A protein surface that mixes lysines and arginines with aromatic and aliphatic side chains poses a problem of balance: a binder must cover the nonpolar patches without stranding the charges beside them. The surface here belonged to an HxlR family transcriptional regulator from Paenibacillus, and the binder was a 63-residue helical miniprotein. All structures and changes in binding described below came from computation, and none was observed experimentally.

Target sequence: MSLPKKTFLCEKELTISVISGKWKPMILWYLGQQETRRFCELKKMLLPVTQKILTNQLRELEEDLLIHREVYPVYPAKVEYSLTEHGKSIIPILEMMKKWGDNYKQSVVGYEVEIKDPNWEQIAEQS

Starting binder sequence: QSIKEEVREYAKKLKKKGKISDKLFKAVMALAENDEDGMITAIEILEDAEDNGAGDDDDDDDQ

A model of the two together, with the target as the first chain:
């Protein structure tokens, strides 16, 4: 009868619970760059992600109402993903996180930071 | 159902092209008969297999 209850220490913890992890921020970021993306596009952009991992991450994001899944009954059958309004509203947060990280890496003194963008230029239609 | 029919036809085409193995074909066909999540997983497997056959993935079983 009643909905399950989830308890958080603060709203920031709630935000982290829906967008945290290696893949979810990057999935949301890439979906924010374009109106829709096919599953195979996302997989290429997120290598070395496996099909199983990506599928599971997308299902979790859909359950959290951050993305929309559309299935087309056409030949060949295809699946497209896009951001919901909730998902779109997270993009500015990800931008700020990126800016903070970019500045932070230049101030770090205890270790070297290397940024490896999964959609780096070696996705490499140019060879 | 028309989606299920399209998935089955697509899987058969990719099997004939050698883009998916017999084992994967059977798995996809079973997924397509299940619920909506199974059908979606089947479509995602097939999309990945067709696009990979265009030279997107490694030729070997590197992980």
């Amino acid at each position: 009868m009643s909905l399950p209850k989830k308890t958080f220490l603060c709203e920031k913890e709630l935000t982290i619970s829906v967008i945290s992890g290696k893949w979810k921020p990057m999935i949301l970021w890439y979906l924010g760059q374009q109106e829709t993306r096919r599953f195979c596009e996302l997989k290429k952009m997120l290598l070395p992600v496996t099909q199983k991992i990506l599928t599971n991450q997308l299902r979790e994001l859909e359950e959290d109402l951050l993305i929309h899944r559309e299935v087309y009954p056409v030949y060949p059958a295809k699946v497209e993903y896009s951001l919901t309004e909730h998902g779109k509203s997270i993009i500015p947060i990800l931008e700020m996180m990126k800016k903070w990280g970019d500045n932070y890496k230049q101030s770090v003194v205890g270790y070297e930071v290397e940024i490896k963008d999964p959609n780096w230029e070696q996705i490499a239609e140019q060879s | 159902q028309s989606i299920k029919e399209e998935v089955r036809e697509y899987a058969k085409k990719l099997k004939k092209k050698g883009k998916i193995s017999d084992k994967l074909f059977k798995a996809v066909m079973a997924l397509a008969e299940n619920d909506e999540d199974g059908m979606i997983t089947a479509i995602e497997i097939l999309e990945d297999a067709e696009d990979n056959g265009a030279g997107d993935d490694d030729d070997d079983d590197d992980q």

Each mutant was compared with the parent sequence, meaning the best binder up to that point, and all substitutions were in the binder. The starting design could not be placed reliably on the target.

For I40->V/E44->Q, predicted affinity was lower than that of the parent sequence. These helix 3 substitutions removed a methyl group and a negative charge, respectively. Neither binder had a dependable placement, so no contact could account for the decline.

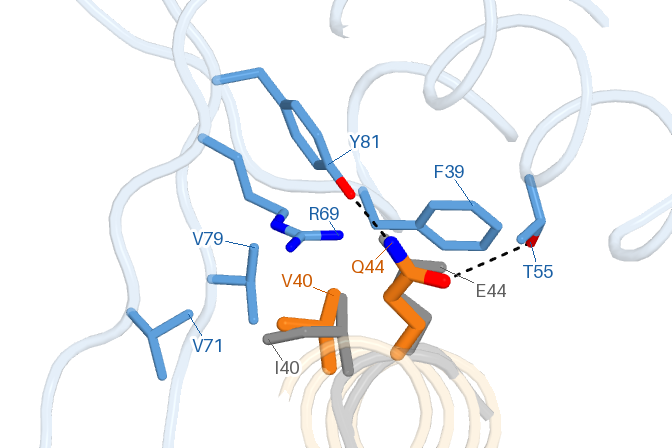
Binder substitutions I40->V/E44->Q with target F39, T55, R69, V71, V79 and Y81, showing old side chains in gray, new ones in orange and target residues in blue. The close-ups each come from a single predicted structure, whose polar contacts are dashed; the discussion ignores those that don't recur across predictions.

E6->Y/D51->N seemed not to matter for predicted binding. With an aromatic ring in helix 1 and an amide in helix 3 replacing two acids, the binding mode stayed unresolved.

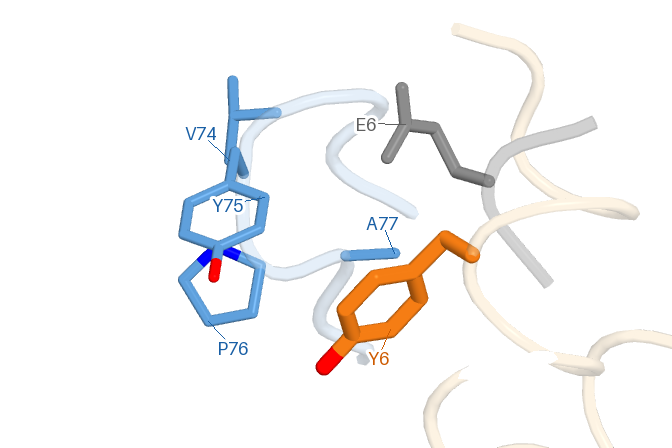
E6->Y with target V74, Y75, P76 and A77.

Given E6->Y/E47->M, the mutant was expected to fall short of the parent sequence. The same tyrosine was now paired with a nonpolar replacement for a helix 3 glutamate. The partner substitutions probably explained the difference, although no reliable contacts showed how.

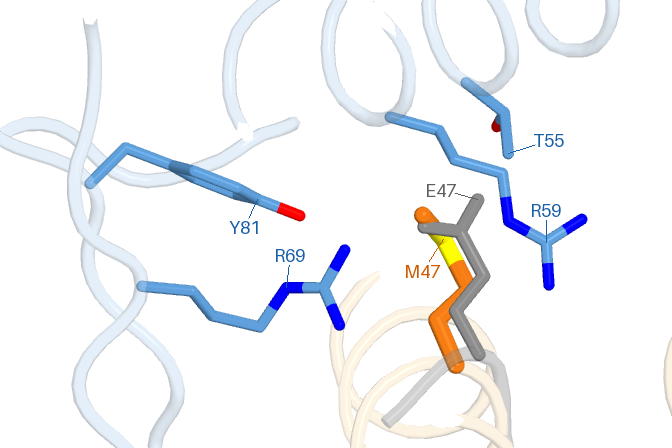
E47->M with target T55, R59, R69 and Y81, the old binder overlaid on the new pose.

The computed outcome of E44->K was a loss of binding. The binder remained unplaced, but reversing this charge could plausibly be costly opposite a site rich in basic residues.

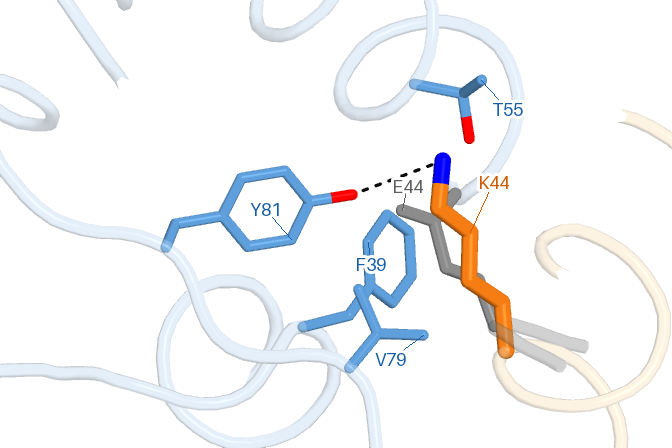
E44->K with target F39, T55, V79 and Y81.

With E44->I, the binder was predicted to grip the target more loosely, still without a settled position. Since both a cation and a hydrocarbon fared worse here, the carboxylate itself appeared useful.

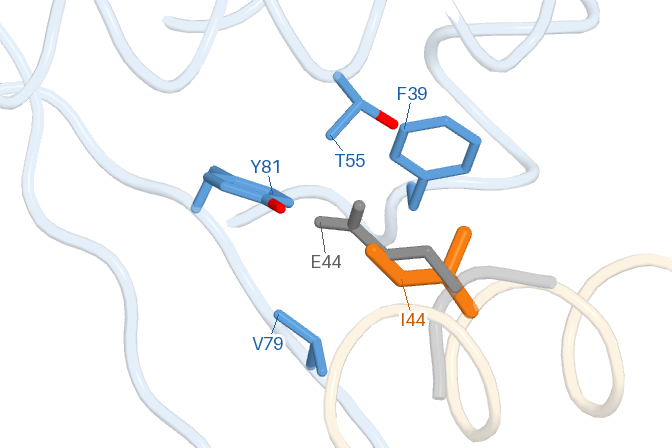
E44->I with target F39, T55, V79 and Y81.

For K13->A/E44->P/D57->N, modelled affinity was lower. Proline removed the same carboxylate and could have distorted helix 3, but helices 1 and 4 changed too, and no trustworthy complex emerged to separate the effects.

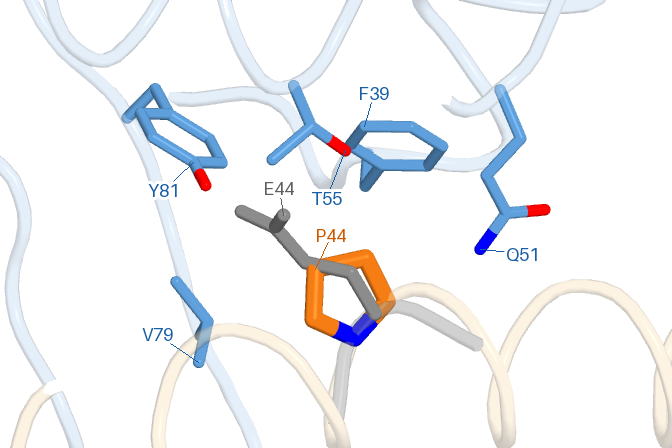
E44->P with target F39, Q51, T55, V79 and Y81.

Y10->W/D37->Q/I43->W seemed to hurt predicted binding. It added bulky indoles to helices 1 and 3 and neutralized a helix 3 aspartate. The placement stayed uncertain, as did the cause.

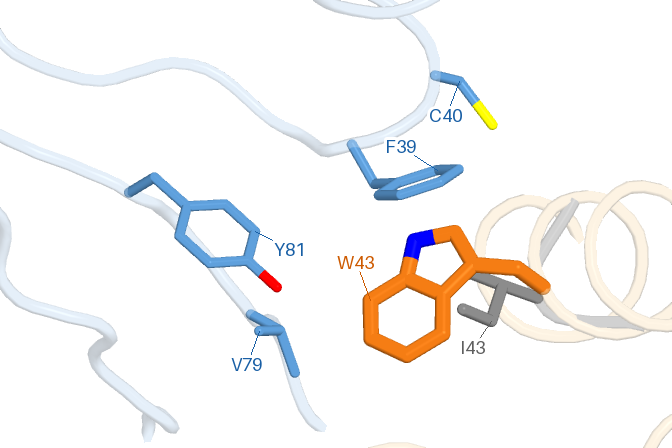
I43->W with target F39, C40, V79 and Y81, the old binder overlaid on the new pose.

Given E6->N, the mutant was expected to surpass the parent sequence by a wide margin, and a well-defined complex appeared. In helix 1, N6 hydrogen-bonded to the backbone of target loop residues V74 and A77 and lay against target Y75 and A77. Its short amide can both donate and accept hydrogen bonds, which probably suited this backbone better than glutamate or bulky tyrosine did. This became the parent sequence.

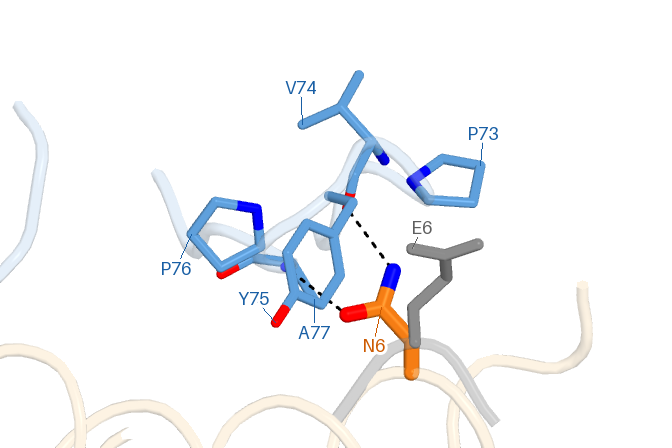
E6->N with target P73, V74, Y75, P76 and A77.

The computed outcome of K13->F/E44->R/I45->T was a large loss of binding, and the defined placement disappeared. Binder K13 had only grazed target Y75, and I45 had rested against target Q51. Binder E44 had contacted target F39 while hydrogen-bonding to target T55 and Y81. Its charge reversal was the likeliest cause, given the earlier single substitutions, but was not isolated here.

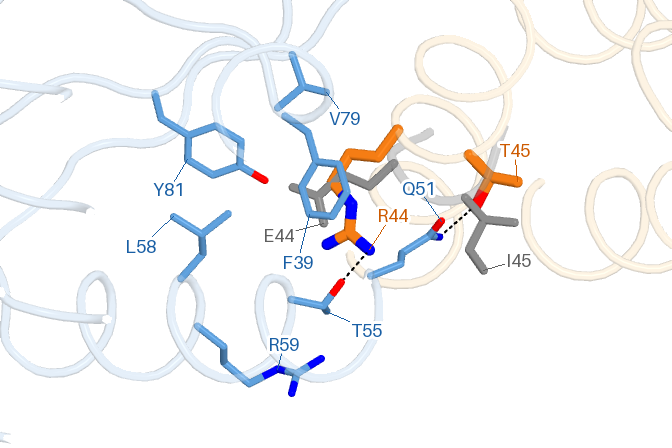
E44->R/I45->T with target F39, Q51, T55, L58, R59, V79 and Y81.

With Q1->N, the binder was predicted to hold the target about as tightly as before. Neither terminal amide made a lasting contact. A salt bridge appeared between binder E36 and target R69 without evident benefit, and the parent sequence was retained.

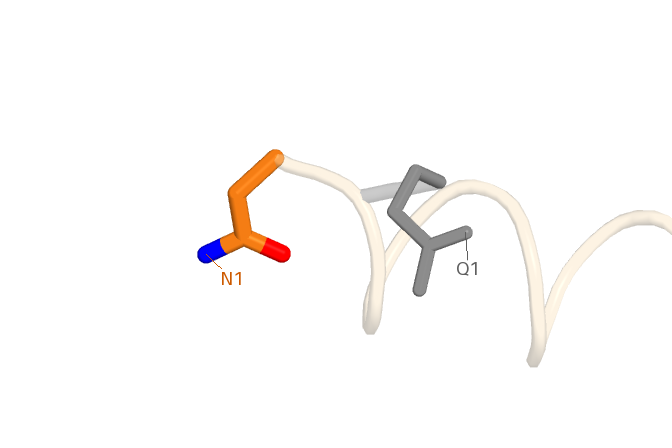
Q1->N, with the old binder overlaid on the new pose and no target residue near enough to draw.

For I40->V/D51->E/D58->Y, predicted affinity was higher. Binder V40 kept isoleucine's contacts with target strand residues R69 and V79 but not V71. The longer acid at position 51 stayed against target C40 and switched its salt bridge from target K44 to R38. In helix 4, Y58 brushed target Q51, where aspartate had made no steady contact. Among other adjustments, binder E36 paired with target R69, and binder E44 settled against target Y81 while losing its hydrogen bond to target T55. No single substitution could be credited, and all three entered the parent sequence.

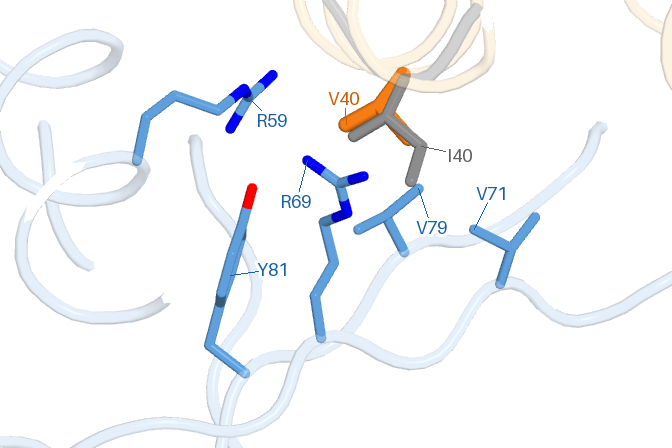
I40->V with target R59, R69, V71, V79 and Y81.

Y10->H/N52->L/Y58->I seemed to make little difference to predicted binding and was not kept. Histidine preserved the ring contacts of binder Y10 with target Y75 and P76. Binder L52 lay against target K43 and K44, where asparagine had only skimmed K44, while I58 lost the light touch on target Q51. Binder N6 also lost its contacts with target A77, so gains and losses may have cancelled.

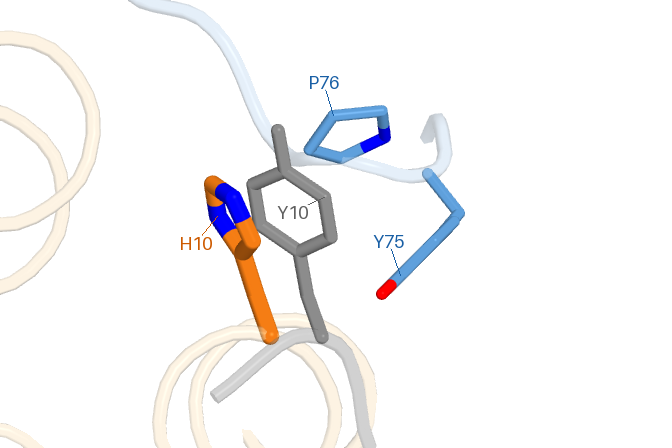
Y10->H with target Y75 and P76.

Given E9->D/E44->S/D57->N, the mutant was expected to fall far short of the parent sequence. The shorter D9 scarcely reached target Y75, against which E9 had rested, and binder Y10 lost that ring too. Binder S44 still met target F39 but no longer contacted or hydrogen-bonded to target Y81. Neutralizing D57 removed its salt bridge with target K43. Any of these losses could have contributed.

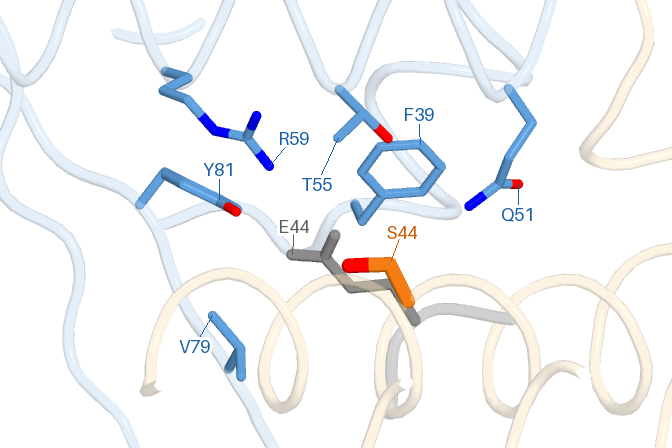
E44->S with target F39, Q51, T55, R59, V79 and Y81.

The computed outcome of Y10->I/N52->D/D62->V was a large loss of binding, which the contacts did not explain. Binder I10 still met target Y75 and P76, position 52 still only skimmed target K44, and position 62 stayed clear of the target. Comparison with the histidine mutant hinted that position 10 preferred a flat ring, although the accompanying substitutions differed.

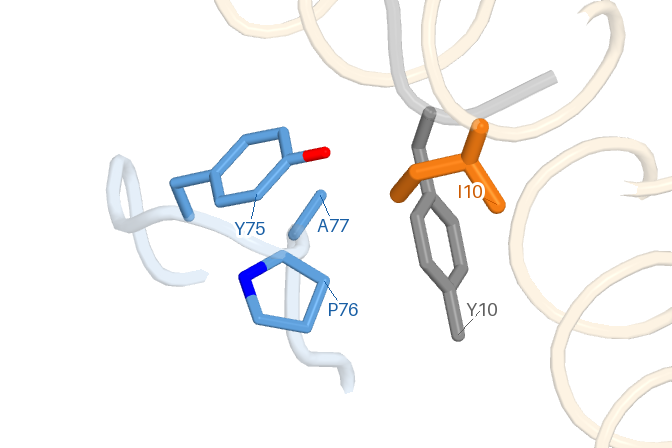
Y10->I with target Y75, P76 and A77.

With E36->L, the binder was predicted to grip about as tightly as the parent sequence, which was retained. A salt bridge from helix 3 to target R69 gave way to a marginal contact, suggesting that this ion pair contributed little.

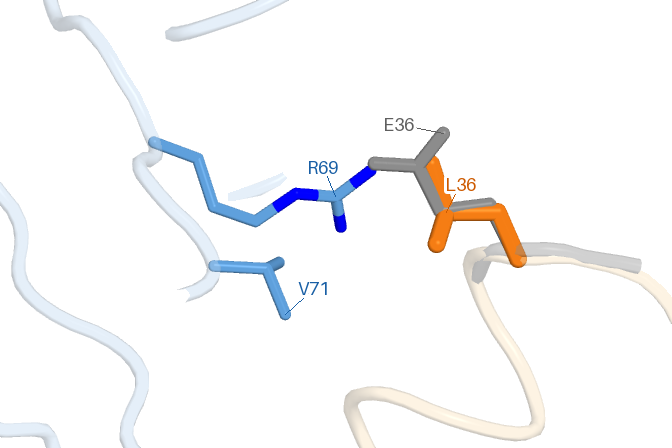
E36->L with target R69 and V71.

For E36->H/I43->V/I45->M, modelled affinity was lower. Binder H36 gave up the same salt bridge and only grazed target R69 and V71. Binder V43 kept isoleucine's contacts with target A77 and V79, whereas M45 largely withdrew from target Q51. Since leucine had been tolerated at position 36, the lost salt bridge alone was an unlikely explanation.

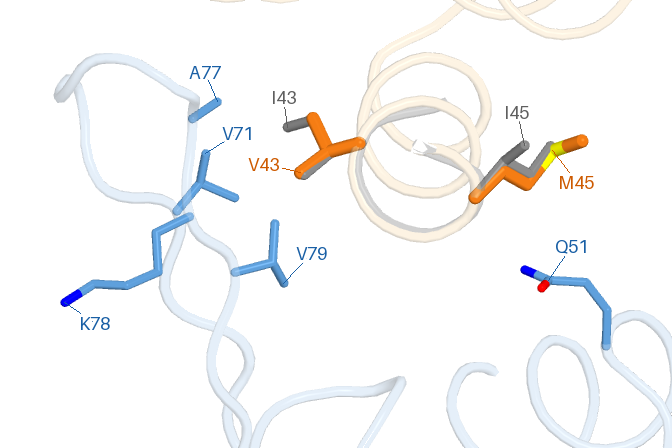
I43->V/I45->M with target Q51, V71, A77, K78 and V79.

E9->T/D48->W seemed to help predicted binding. Threonine maintained the contact with target Y75. In helix 3, W48 traded aspartate's salt bridge to target K43 for contact with target C40, K43 and K44. An indole can cover a cysteine and the hydrocarbon stems of lysines, which may have outweighed the ion pair, though the two substitutions were not tested separately. Both joined the parent sequence.

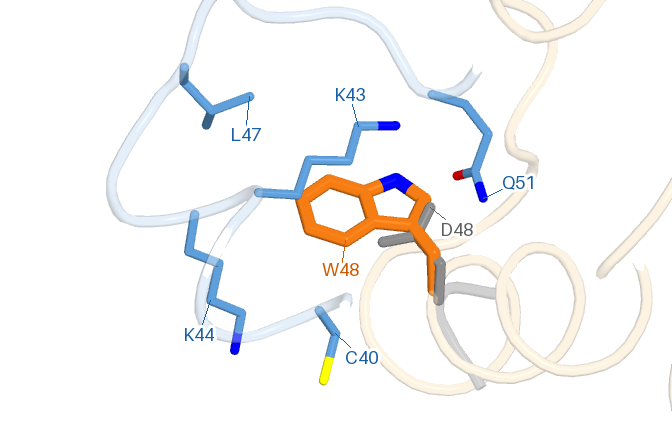
D48->W with target C40, K43, K44, L47 and Q51.

Given A54->P, the mutant was expected to bind far more weakly than the parent sequence. Neither residue made steady contact with the target, yet the binder shifted. Binder D37 lost a backbone hydrogen bond with target R59, and binder E47 lost its contact and salt bridge with target R38. Proline probably disturbed helix 4 and, through it, the presentation of helix 3.

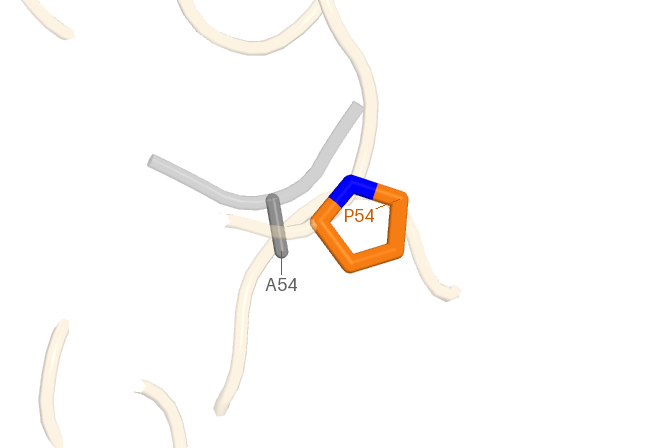
A54->P, with the old binder overlaid on the new pose and no target residue near enough to draw.

The computed outcome of I3->L/I43->A/D60->E was a gain in binding. In helix 1, L3 reached target V71, which isoleucine had not steadily touched. Binder A43 gave up isoleucine's contact with target V79 and only brushed target A77, while position 60 stayed off the interface. Binder E44 also lost a salt bridge with target R59. The new leucine contact may have outweighed these losses, but its share was not isolated. All three substitutions were kept.

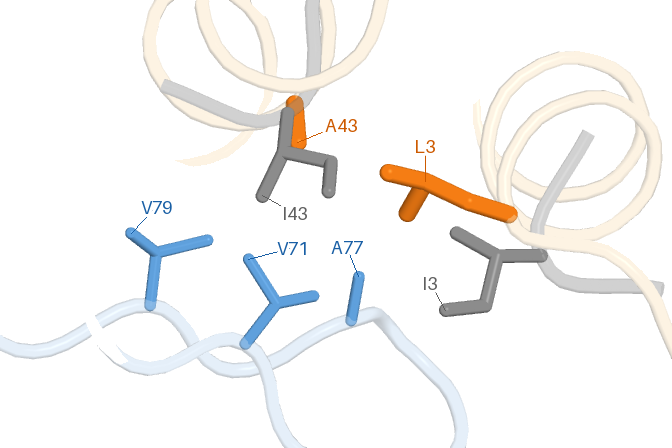
I3->L/I43->A with target V71, A77 and V79.

This mutant was the best overall, with a well-defined modelled interface and far stronger predicted binding than the starting design. It carried I3->L/E6->N/E9->T/I40->V/I43->A/D48->W/D51->E/D58->Y/D60->E.

Final binder sequence: QSLKENVRTYAKKLKKKGKISDKLFKAVMALAENDEDGMVTAAEILEWAEENGAGDDYDEDDQ

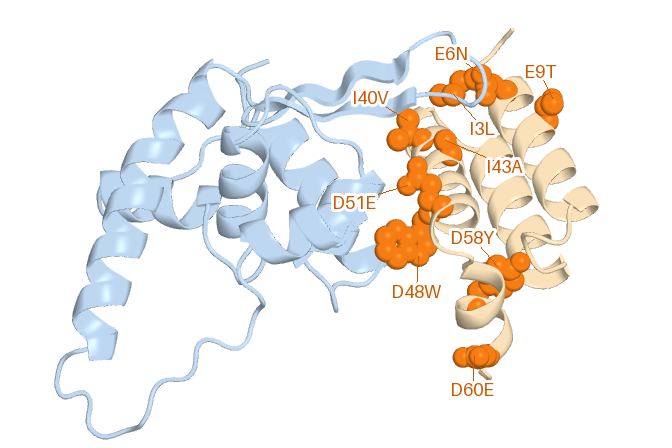
The final complex, with the target in pale blue, the binder in pale orange and side chains that differ from the start as orange spheres.

The predictions favored a binder that engaged this target through two helices. In helix 1, the clearest preference was for asparagine at position 6, whose small amide bonded to the backbone of target V74 and A77. Around it, L3 supplied nonpolar contact with target V71, T9 met target Y75, and Y10 laid a ring against target Y75 and P76.

In helix 3, the predictions favored glutamate at position 44, against target F39 and hydrogen-bonded to target Y81; every mutant replacing it fared worse. Binder D37 paired with target R59 and R69, binder E47 with target R38, and binder T41 hydrogen-bonded to target R59. Aliphatic V40 covered target R69 and V79, I45 met target Q51, and aromatic W48 spanned target C40, K43 and K44, although these were never varied alone. Not every ion pair was needed, since position 36 tolerated leucine. The predictions argued against replacing E44 and against proline at position 54, and, less firmly, against losing the ring at position 10.